The target is a DUF2188 domain-containing protein from Rhizobium.

Target sequence: MQYKEGVSFIAKREVFHSSPSQEGWKVTSGGKTISTHKTQAEAEGAATAAGRAAHNKGALAQAVLHRSDGTIREERTYGDDPRKTPG

Starting nanobody, numbered sequentially along the chain: EVQLVESGGGLVEAGGSLRLSCVASGLIFSLFDMAWFRQVPGQEREFVSHIRSSDGSTYYADSVKGRFTISRDNAKNAMYLQMNELKPDDTAVYYCAADFGGDSDYPDESNYAFWGQGTQVTVSS

Co-folded model of the target and the binder:
Amino acid sequence: MQYKEGVSFIAKREVFHSSPSQEGWKVTSGGKTISTHKTQAEAEGAATAAGRAAHNKGALAQAVLHRSDGTIREERTYGDDPRKTPG
Amino acid sequence: EVQLVESGGGLVEAGGSLRLSCVASGLIFSLFDMAWFRQVPGQEREFVSHIRSSDGSTYYADSVKGRFTISRDNAKNAMYLQMNELKPDDTAVYYCAADFGGDSDYPDESNYAFWGQGTQVTVSS
């Protein structure tokens, strides 16, 4: 049996924002820029990819996709978020 | 835009050596774990090696341990794979992969957010 009973002793929430920047778009996590992009679509793809990867490593992961004016367009939750029905 | 670009693949005789490079752009390279995977057509992608961003620690699949060496140069936004004592079984497309976080012990391909296009390595018998 794998370490299933010990693997999730601390669930870490990882949130990746795609948001506008002066030079185009960026992805941030914990307030820190981790990647830069020319287009909104590229940044959203990167934030989504980062969220899925973090979920696959056992985190409670979310991608928060912003509009050009900075407001939230969409929030995506990956995995076993208790506010979502498991698939 | 995040881009990972592999180079250095080619045809080599068994017992020979190759060095692969992966150059990254569009990400803050020092924050990312980097890995090499490989794939033979019709088979699942196989983990080869990874190098952590946090402490530079390295991990290798058993099949390449002692023959391959992964390294990184954060100043050049680059990762490398030195492949020695190559065998025909090492023939594959080699992919560079990147993930934010720096904490995986033995990463699965699903742990990696960004991928390169691959470079072909062919080892003749």

All structures and binding outcomes here are computed, and only experiments could confirm them.

## Trial 1

Problem: How does the starting nanobody respond to G26L/L31Y/Y112L, spanning CDR1 and CDR3?

Solution: The combination is predicted to be severely damaging. Originally, binder G26 makes a backbone hydrogen bond with target T36, L31 rests against target K32 and I34, and Y112 grazes target A53. The variant cannot be placed reliably, so its contacts offer no explanation.

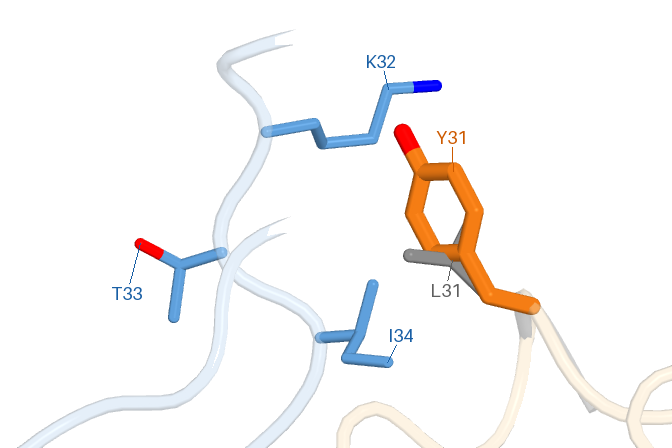
L31Y is overlaid on the earlier pose near target K32, T33 and I34, with the old side chain gray, the new one orange and target residues blue. Each close-up shows one of several predicted models, with close polar atoms joined by dashes; the description keeps to bonds found in a majority of the models.

## Trial 2

Problem: What follows from I28Y/F100Y/N111D, which puts tyrosines in CDR1 and CDR3 and adds a negative charge?

Solution: This is a poorer predicted binder than the start. Binder Y28 adds contact with target T33, and D111 still meets target K57. Binder Y100 covers target F16, S29 and I34 as before but loses its backbone hydrogen bond to K57, which may contribute to the decline.

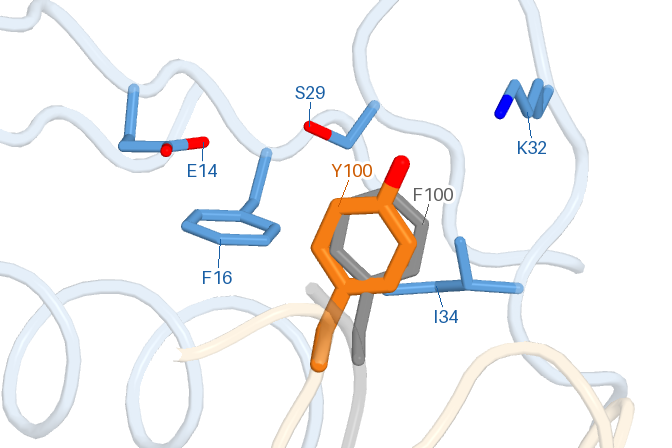
F100Y is shown with target E14, F16, S29, K32 and I34.

## Trial 3

Problem: How does I28P/F32Y/N111F compare with the start?

Solution: It is far inferior by the score, and its binding position is uncertain. Before the swaps, binder I28 and F32 touch target I34, and N111 touches target K57. Proline lacks a backbone NH and could disrupt residue 28's backbone pairing with target I34, though its effect is not isolated.

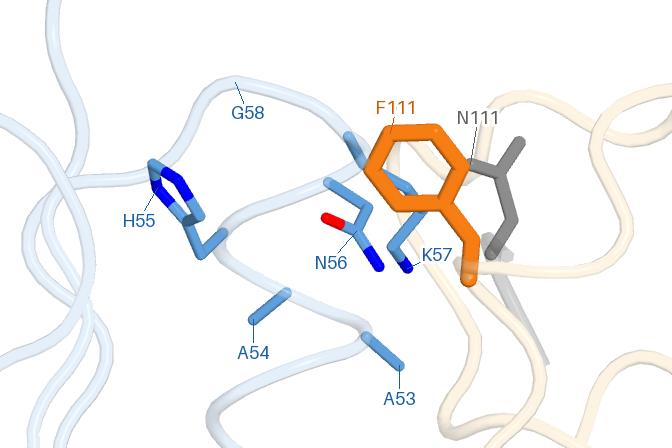
N111F is overlaid on the earlier pose beside target A53 through G58.

## Trial 4

Problem: What does F100L, exchanging a CDR3 ring for a branched side chain, do alone?

Solution: The swap is computed to be unfavorable. Binder F100 spans target F16, S29 and I34, and its backbone bonds to target K57. Leucine retains only I34, suggesting that in this loop it covers the largely nonpolar strand surface less well.

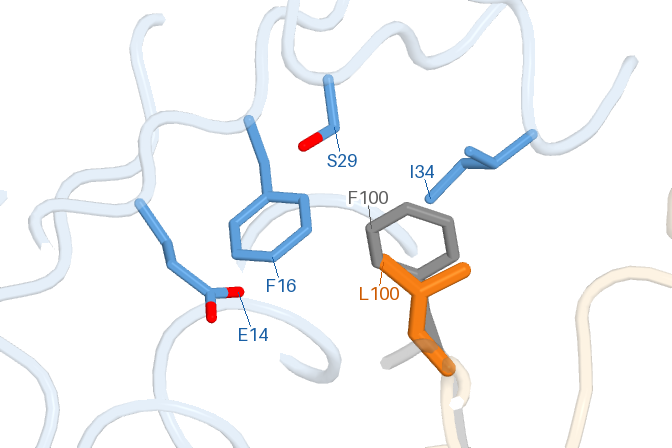
F100L appears with target E14, F16, S29 and I34.

## Trial 5

Problem: Does D103Y, which removes a CDR3 charge, change the prediction?

Solution: It is predicted to be tolerated, with no clear gain, and is not kept. Binder D103 only brushes target K57, whereas tyrosine lies against target K12 and K57. Binder E1 also gains a backbone hydrogen bond to target H37. Extra contacts do not necessarily improve a design.

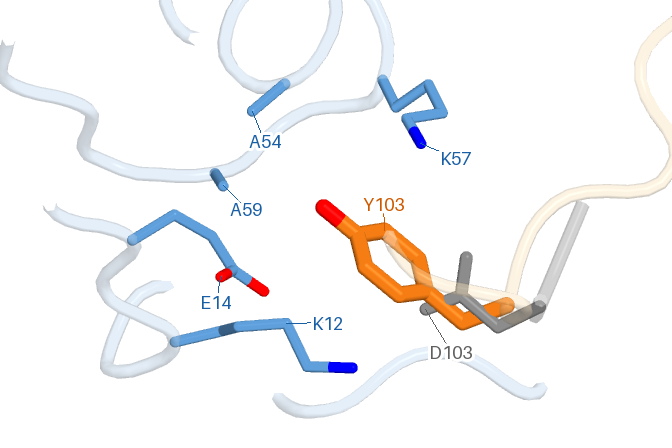
D103Y is drawn among target K12, E14, A54, K57 and A59.

## Trial 6

Problem: How does the larger ring of F100W fare?

Solution: It gives a poorer predicted binder. Like phenylalanine, tryptophan contacts target F16, S29 and I34 and bonds through its backbone to K57, so the contacts leave the decline unexplained.

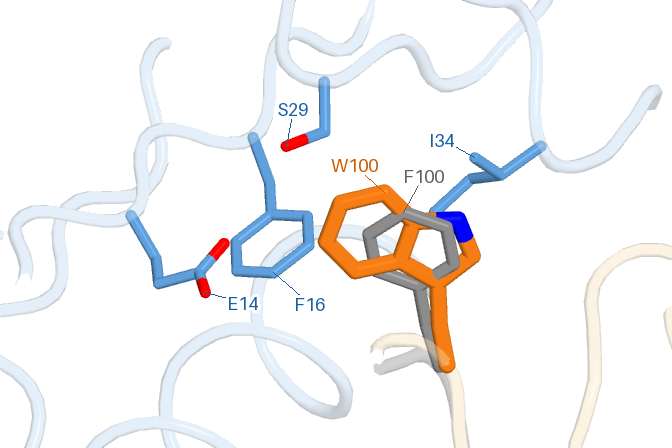
F100W is shown beside target E14, F16, S29 and I34.

## Trial 7

Problem: What is the effect of F114P at the end of CDR3?

Solution: It is computed to be strongly unfavorable. Binder F114 sits against A46 on the target's helix, while the variant has no dependable placement. Proline removes the aromatic ring and constrains the backbone, and either could matter.

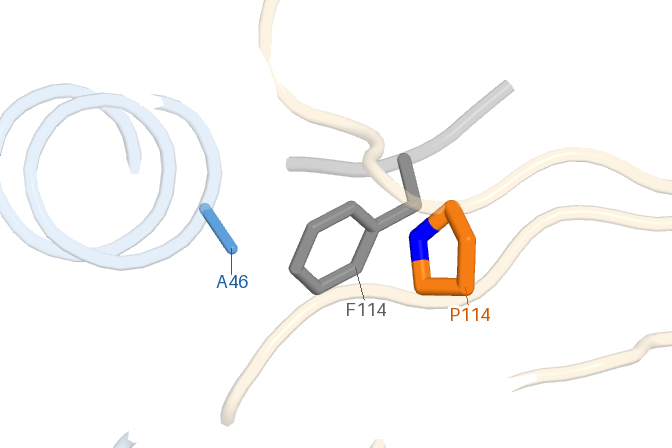
F114P appears with target A46.

## Trial 8

Problem: What happens with L31Y alone in CDR1?

Solution: The variant is inferior by the score. Leucine contacts target K32 and I34, but the model cannot position the tyrosine variant with confidence. A bulky ring may fit this spot poorly.

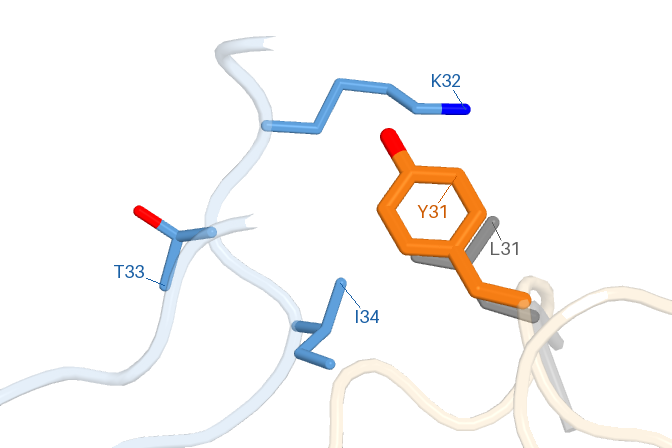
L31Y is drawn beside target K32, T33 and I34.

## Trial 9

Problem: How does I28T, introducing a hydroxyl into CDR1, affect the design?

Solution: It is predicted to be advantageous and becomes the best design so far. Threonine preserves isoleucine's packing and backbone pairing with target I34 and adds a hydrogen bond to the backbone of target T33. Its branched shape and hydroxyl probably suit a strand offering both nonpolar surface and exposed backbone.

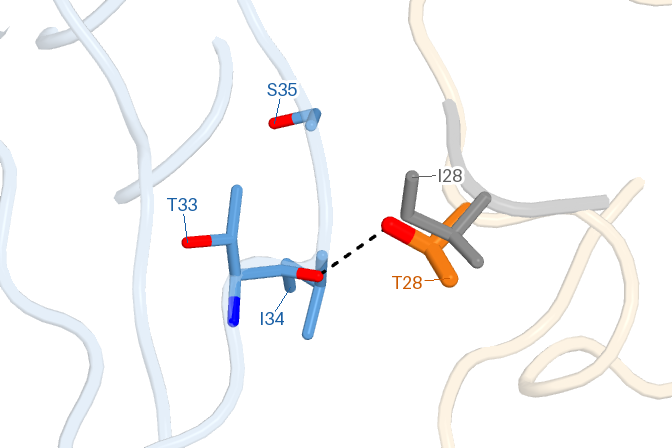
I28T is shown with target T33, I34 and S35.

## Trial 10

Problem: With I28T in place, what does F32I/D99T/N111D do?

Solution: The result is a much poorer predicted binder. Binder residue 32 loses its hold on target I34, and residue 99 trades a salt bridge with target K57 for a hydrogen bond. Binder D111 still touches that lysine but forms no replacement bridge. Either loss could contribute.

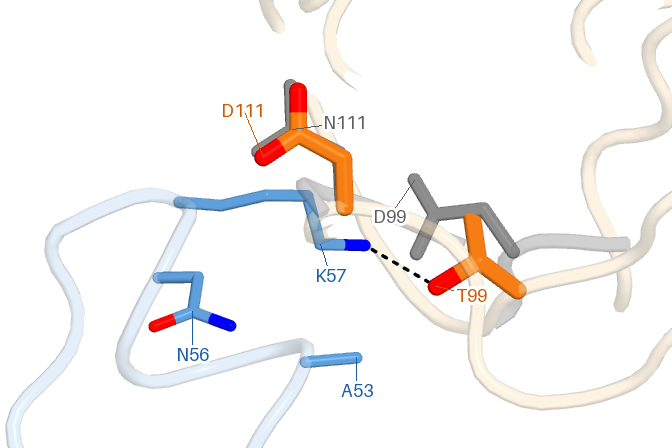
D99T and N111D appear with target A53, N56 and K57.

## Trial 11

Problem: What comes of adding a positive charge to CDR3 through Y112R?

Solution: The swap is predicted to be damaging. Both side chains merely skim target A53, but their neighbors change: binder S110 loses its packing and backbone hydrogen bond with target N56, and N111 shifts from target K57 to N56. Position 112 may therefore help shape the loop.

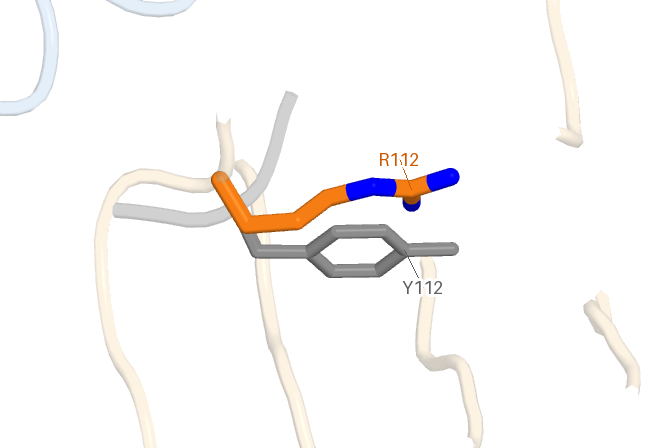
Y112R is shown with no target residue near enough to draw.

## Trial 12

Problem: How does F100L/G101Q/N111Y, all in CDR3, compare with the I28T design?

Solution: It is superior by the score, and all three swaps carry forward. Binder Y111 contacts target N56 as well as K57. Binder L100 gives up target S29 but keeps F16, I34 and the backbone bond to K57. Binder Q101 has no lasting contact where glycine grazed target K57, and binder L31 gains packing against target I34.

The broad tyrosine ring is a plausible contributor, but no trial isolates it. Since F100L alone is unfavorable in the starting design, its companions may offset its cost or alter its fit.

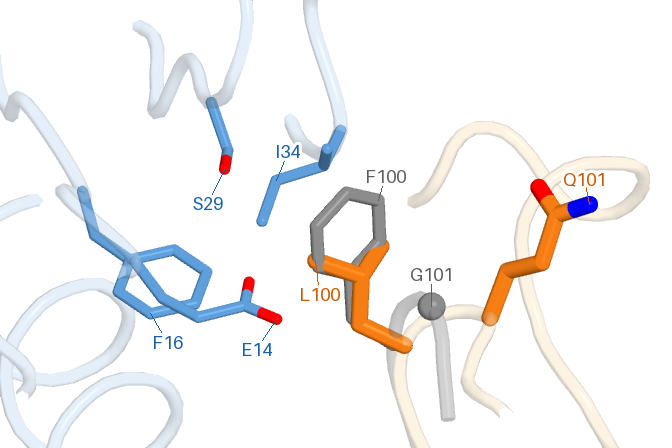
F100L and G101Q are drawn with target E14, F16, S29 and I34.

## Trial 13

Problem: What happens when G26L alone gives this CDR1 position a side chain?

Solution: It is computed to be highly unfavorable. Binder residue 26 keeps its backbone bond with target T36, but binder E1 loses its own to T36, as does L100 to target K57. Glycine's small size or flexibility may let the whole nanobody seat properly.

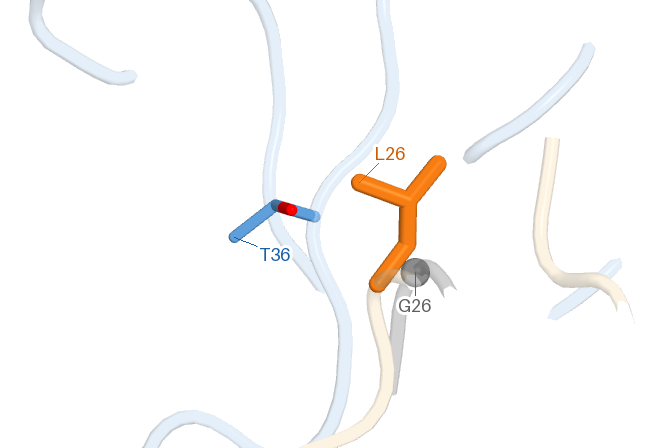
G26L appears beside target T36.

## Trial 14

Problem: How does the best design so far respond to L100V/Y111D/A113S in CDR3?

Solution: It becomes a far poorer predicted binder, with no trustworthy docking arrangement. Beforehand, binder L100 contacts target F16 and I34, Y111 contacts target N56 and K57, and A113 contacts target A49. Smaller or more polar side chains may weaken this packing, but their effects cannot be separated.

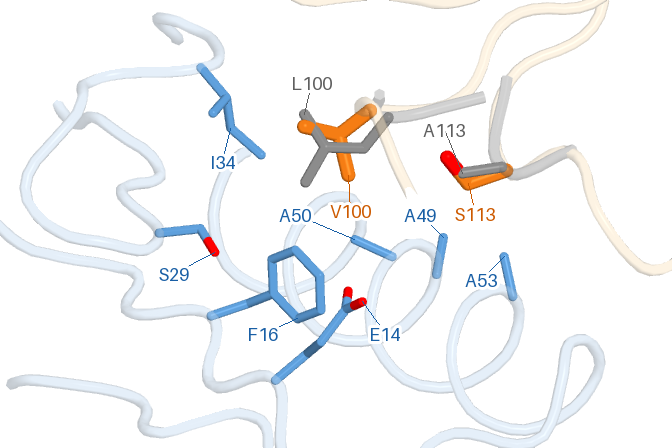
L100V and A113S are shown with target residues including F16, I34 and A49.

## Trial 15

Problem: What does replacing a CDR3 glycine through G102V do?

Solution: The swap is computed to be favorable and is kept. Glycine has no stable target contact, and valine only brushes target K57. The backbone bond to K57 passes from binder L100 to Q101, while binder D99 loses its packing there but keeps its salt bridge. Valine may steady a useful loop shape, although the contacts do not clearly explain the gain.

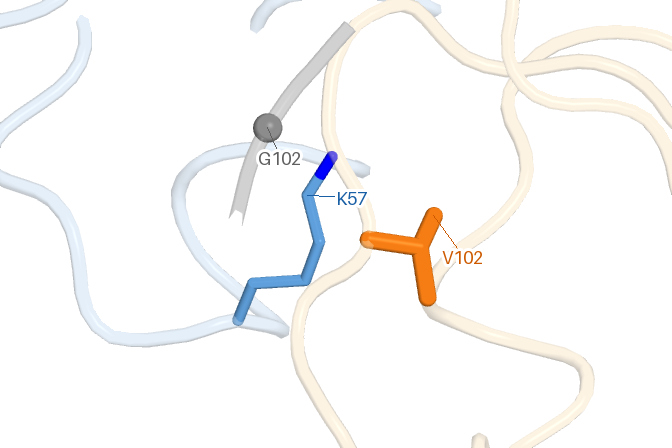
G102V appears near target K57, with the old binder overlaid on the new pose.

## Trial 16

Problem: With V102 included, how does F114L fare?

Solution: It is predicted to be very damaging. Leucine loses phenylalanine's contact with target A46. Binder L100 also leaves target F16, and the backbone bond to target K57 moves from binder Q101 to Y111. Together with F114P, this suggests that the ring's reach toward the small helix alanine helps position CDR3.

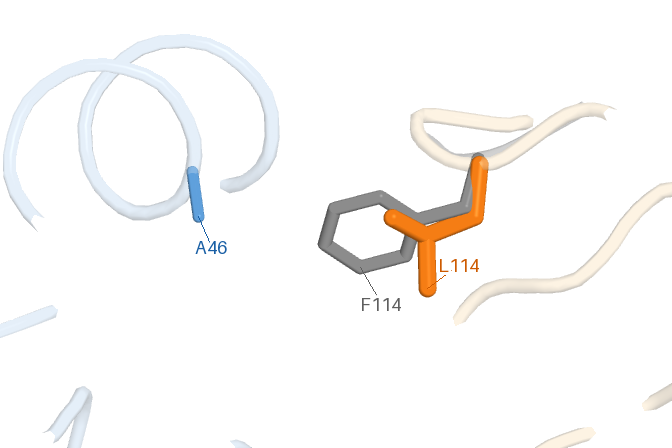
F114L is drawn with target A46.

## Trial 17

Problem: What is the outcome of L100Y/S110K/Y112F in CDR3?

Solution: By the score, it is inferior to the best design so far. Binder Y100 still meets target F16 and I34, K110 keeps the packing and backbone bond with target N56, and F112 still grazes target A53. These unchanged contacts do not account for the result.

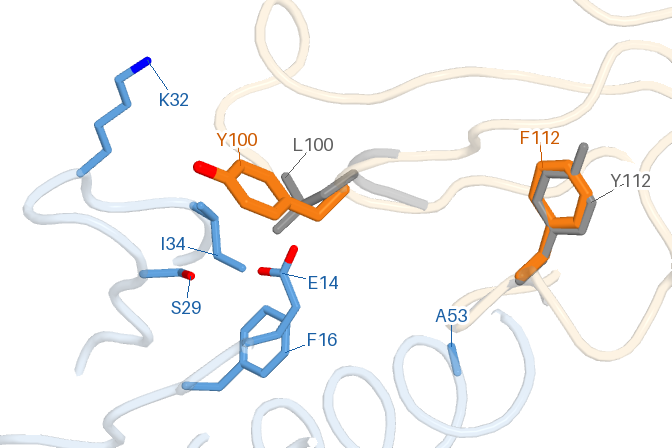
L100Y and Y112F appear with target residues including F16, I34 and A53.

## Trial 18

Problem: How does L31D/D99S/Y112F, moving a negative charge from CDR3 to CDR1, perform?

Solution: It is computed to be sharply unfavorable, and no reliable complex emerges. Binder L31 previously lies against target K32 and I34, D99 pairs with target K57, and Y112 skims target A53. Placing charge beside the target's isoleucine and removing the lysine's partner are plausible costs, neither tested alone.

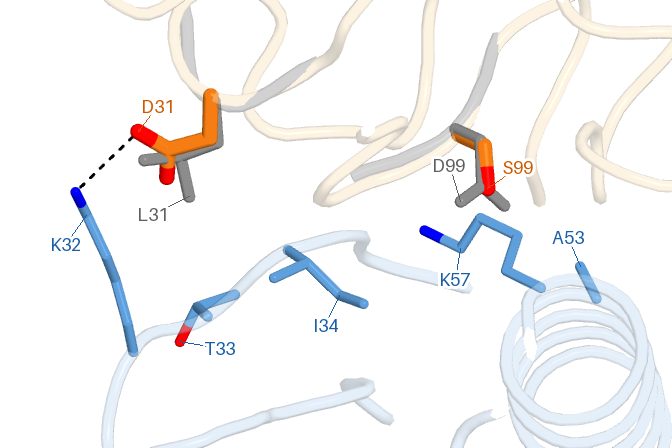
L31D and D99S are shown with target K32, T33, I34, A53 and K57.

## What the target wants

The overall best design, from trial 15, carries I28T/F100L/G101Q/G102V/N111Y. It is a far better predicted binder than the start, with a confidently modelled interface.

Final sequence: EVQLVESGGGLVEAGGSLRLSCVASGLTFSLFDMAWFRQVPGQEREFVSHIRSSDGSTYYADSVKGRFTISRDNAKNAMYLQMNELKPDDTAVYYCAADLQVDSDYPDESYYAFWGQGTQVTVSS

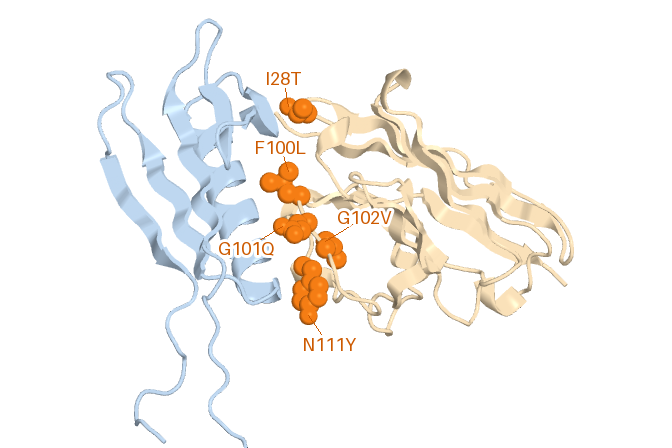
The whole final complex shows the target in pale blue and the binder in pale orange, with side chains that differ from the start as orange spheres.

Along the target strand from K32 to T36, the predictions favor backbone pairing through binder G26 and T28, whose hydroxyl adds a hydrogen bond. Nonpolar binder L31, F32 and L100 gather around target I34, with L100 also reaching target F16. Leucine at 100 is favored only in combination, as phenylalanine beats both single swaps tried there.

Along the target helix, the predictions favor an aromatic binder F114 against target A46 and retain a small A113 against target A49. Around target N56 and K57, the best design uses an acidic D99, backbone bonds from Q101 and S110, an aromatic Y111 and a nearby V102. The evidence for binder positions 32, 99, 101, 110, 111 and 113 comes only from combined swaps.

The predictions argue most strongly against leucine at binder position 26 and against losing the ring at 114. They also disfavor tyrosine at 31, tryptophan at 100 and arginine at 112.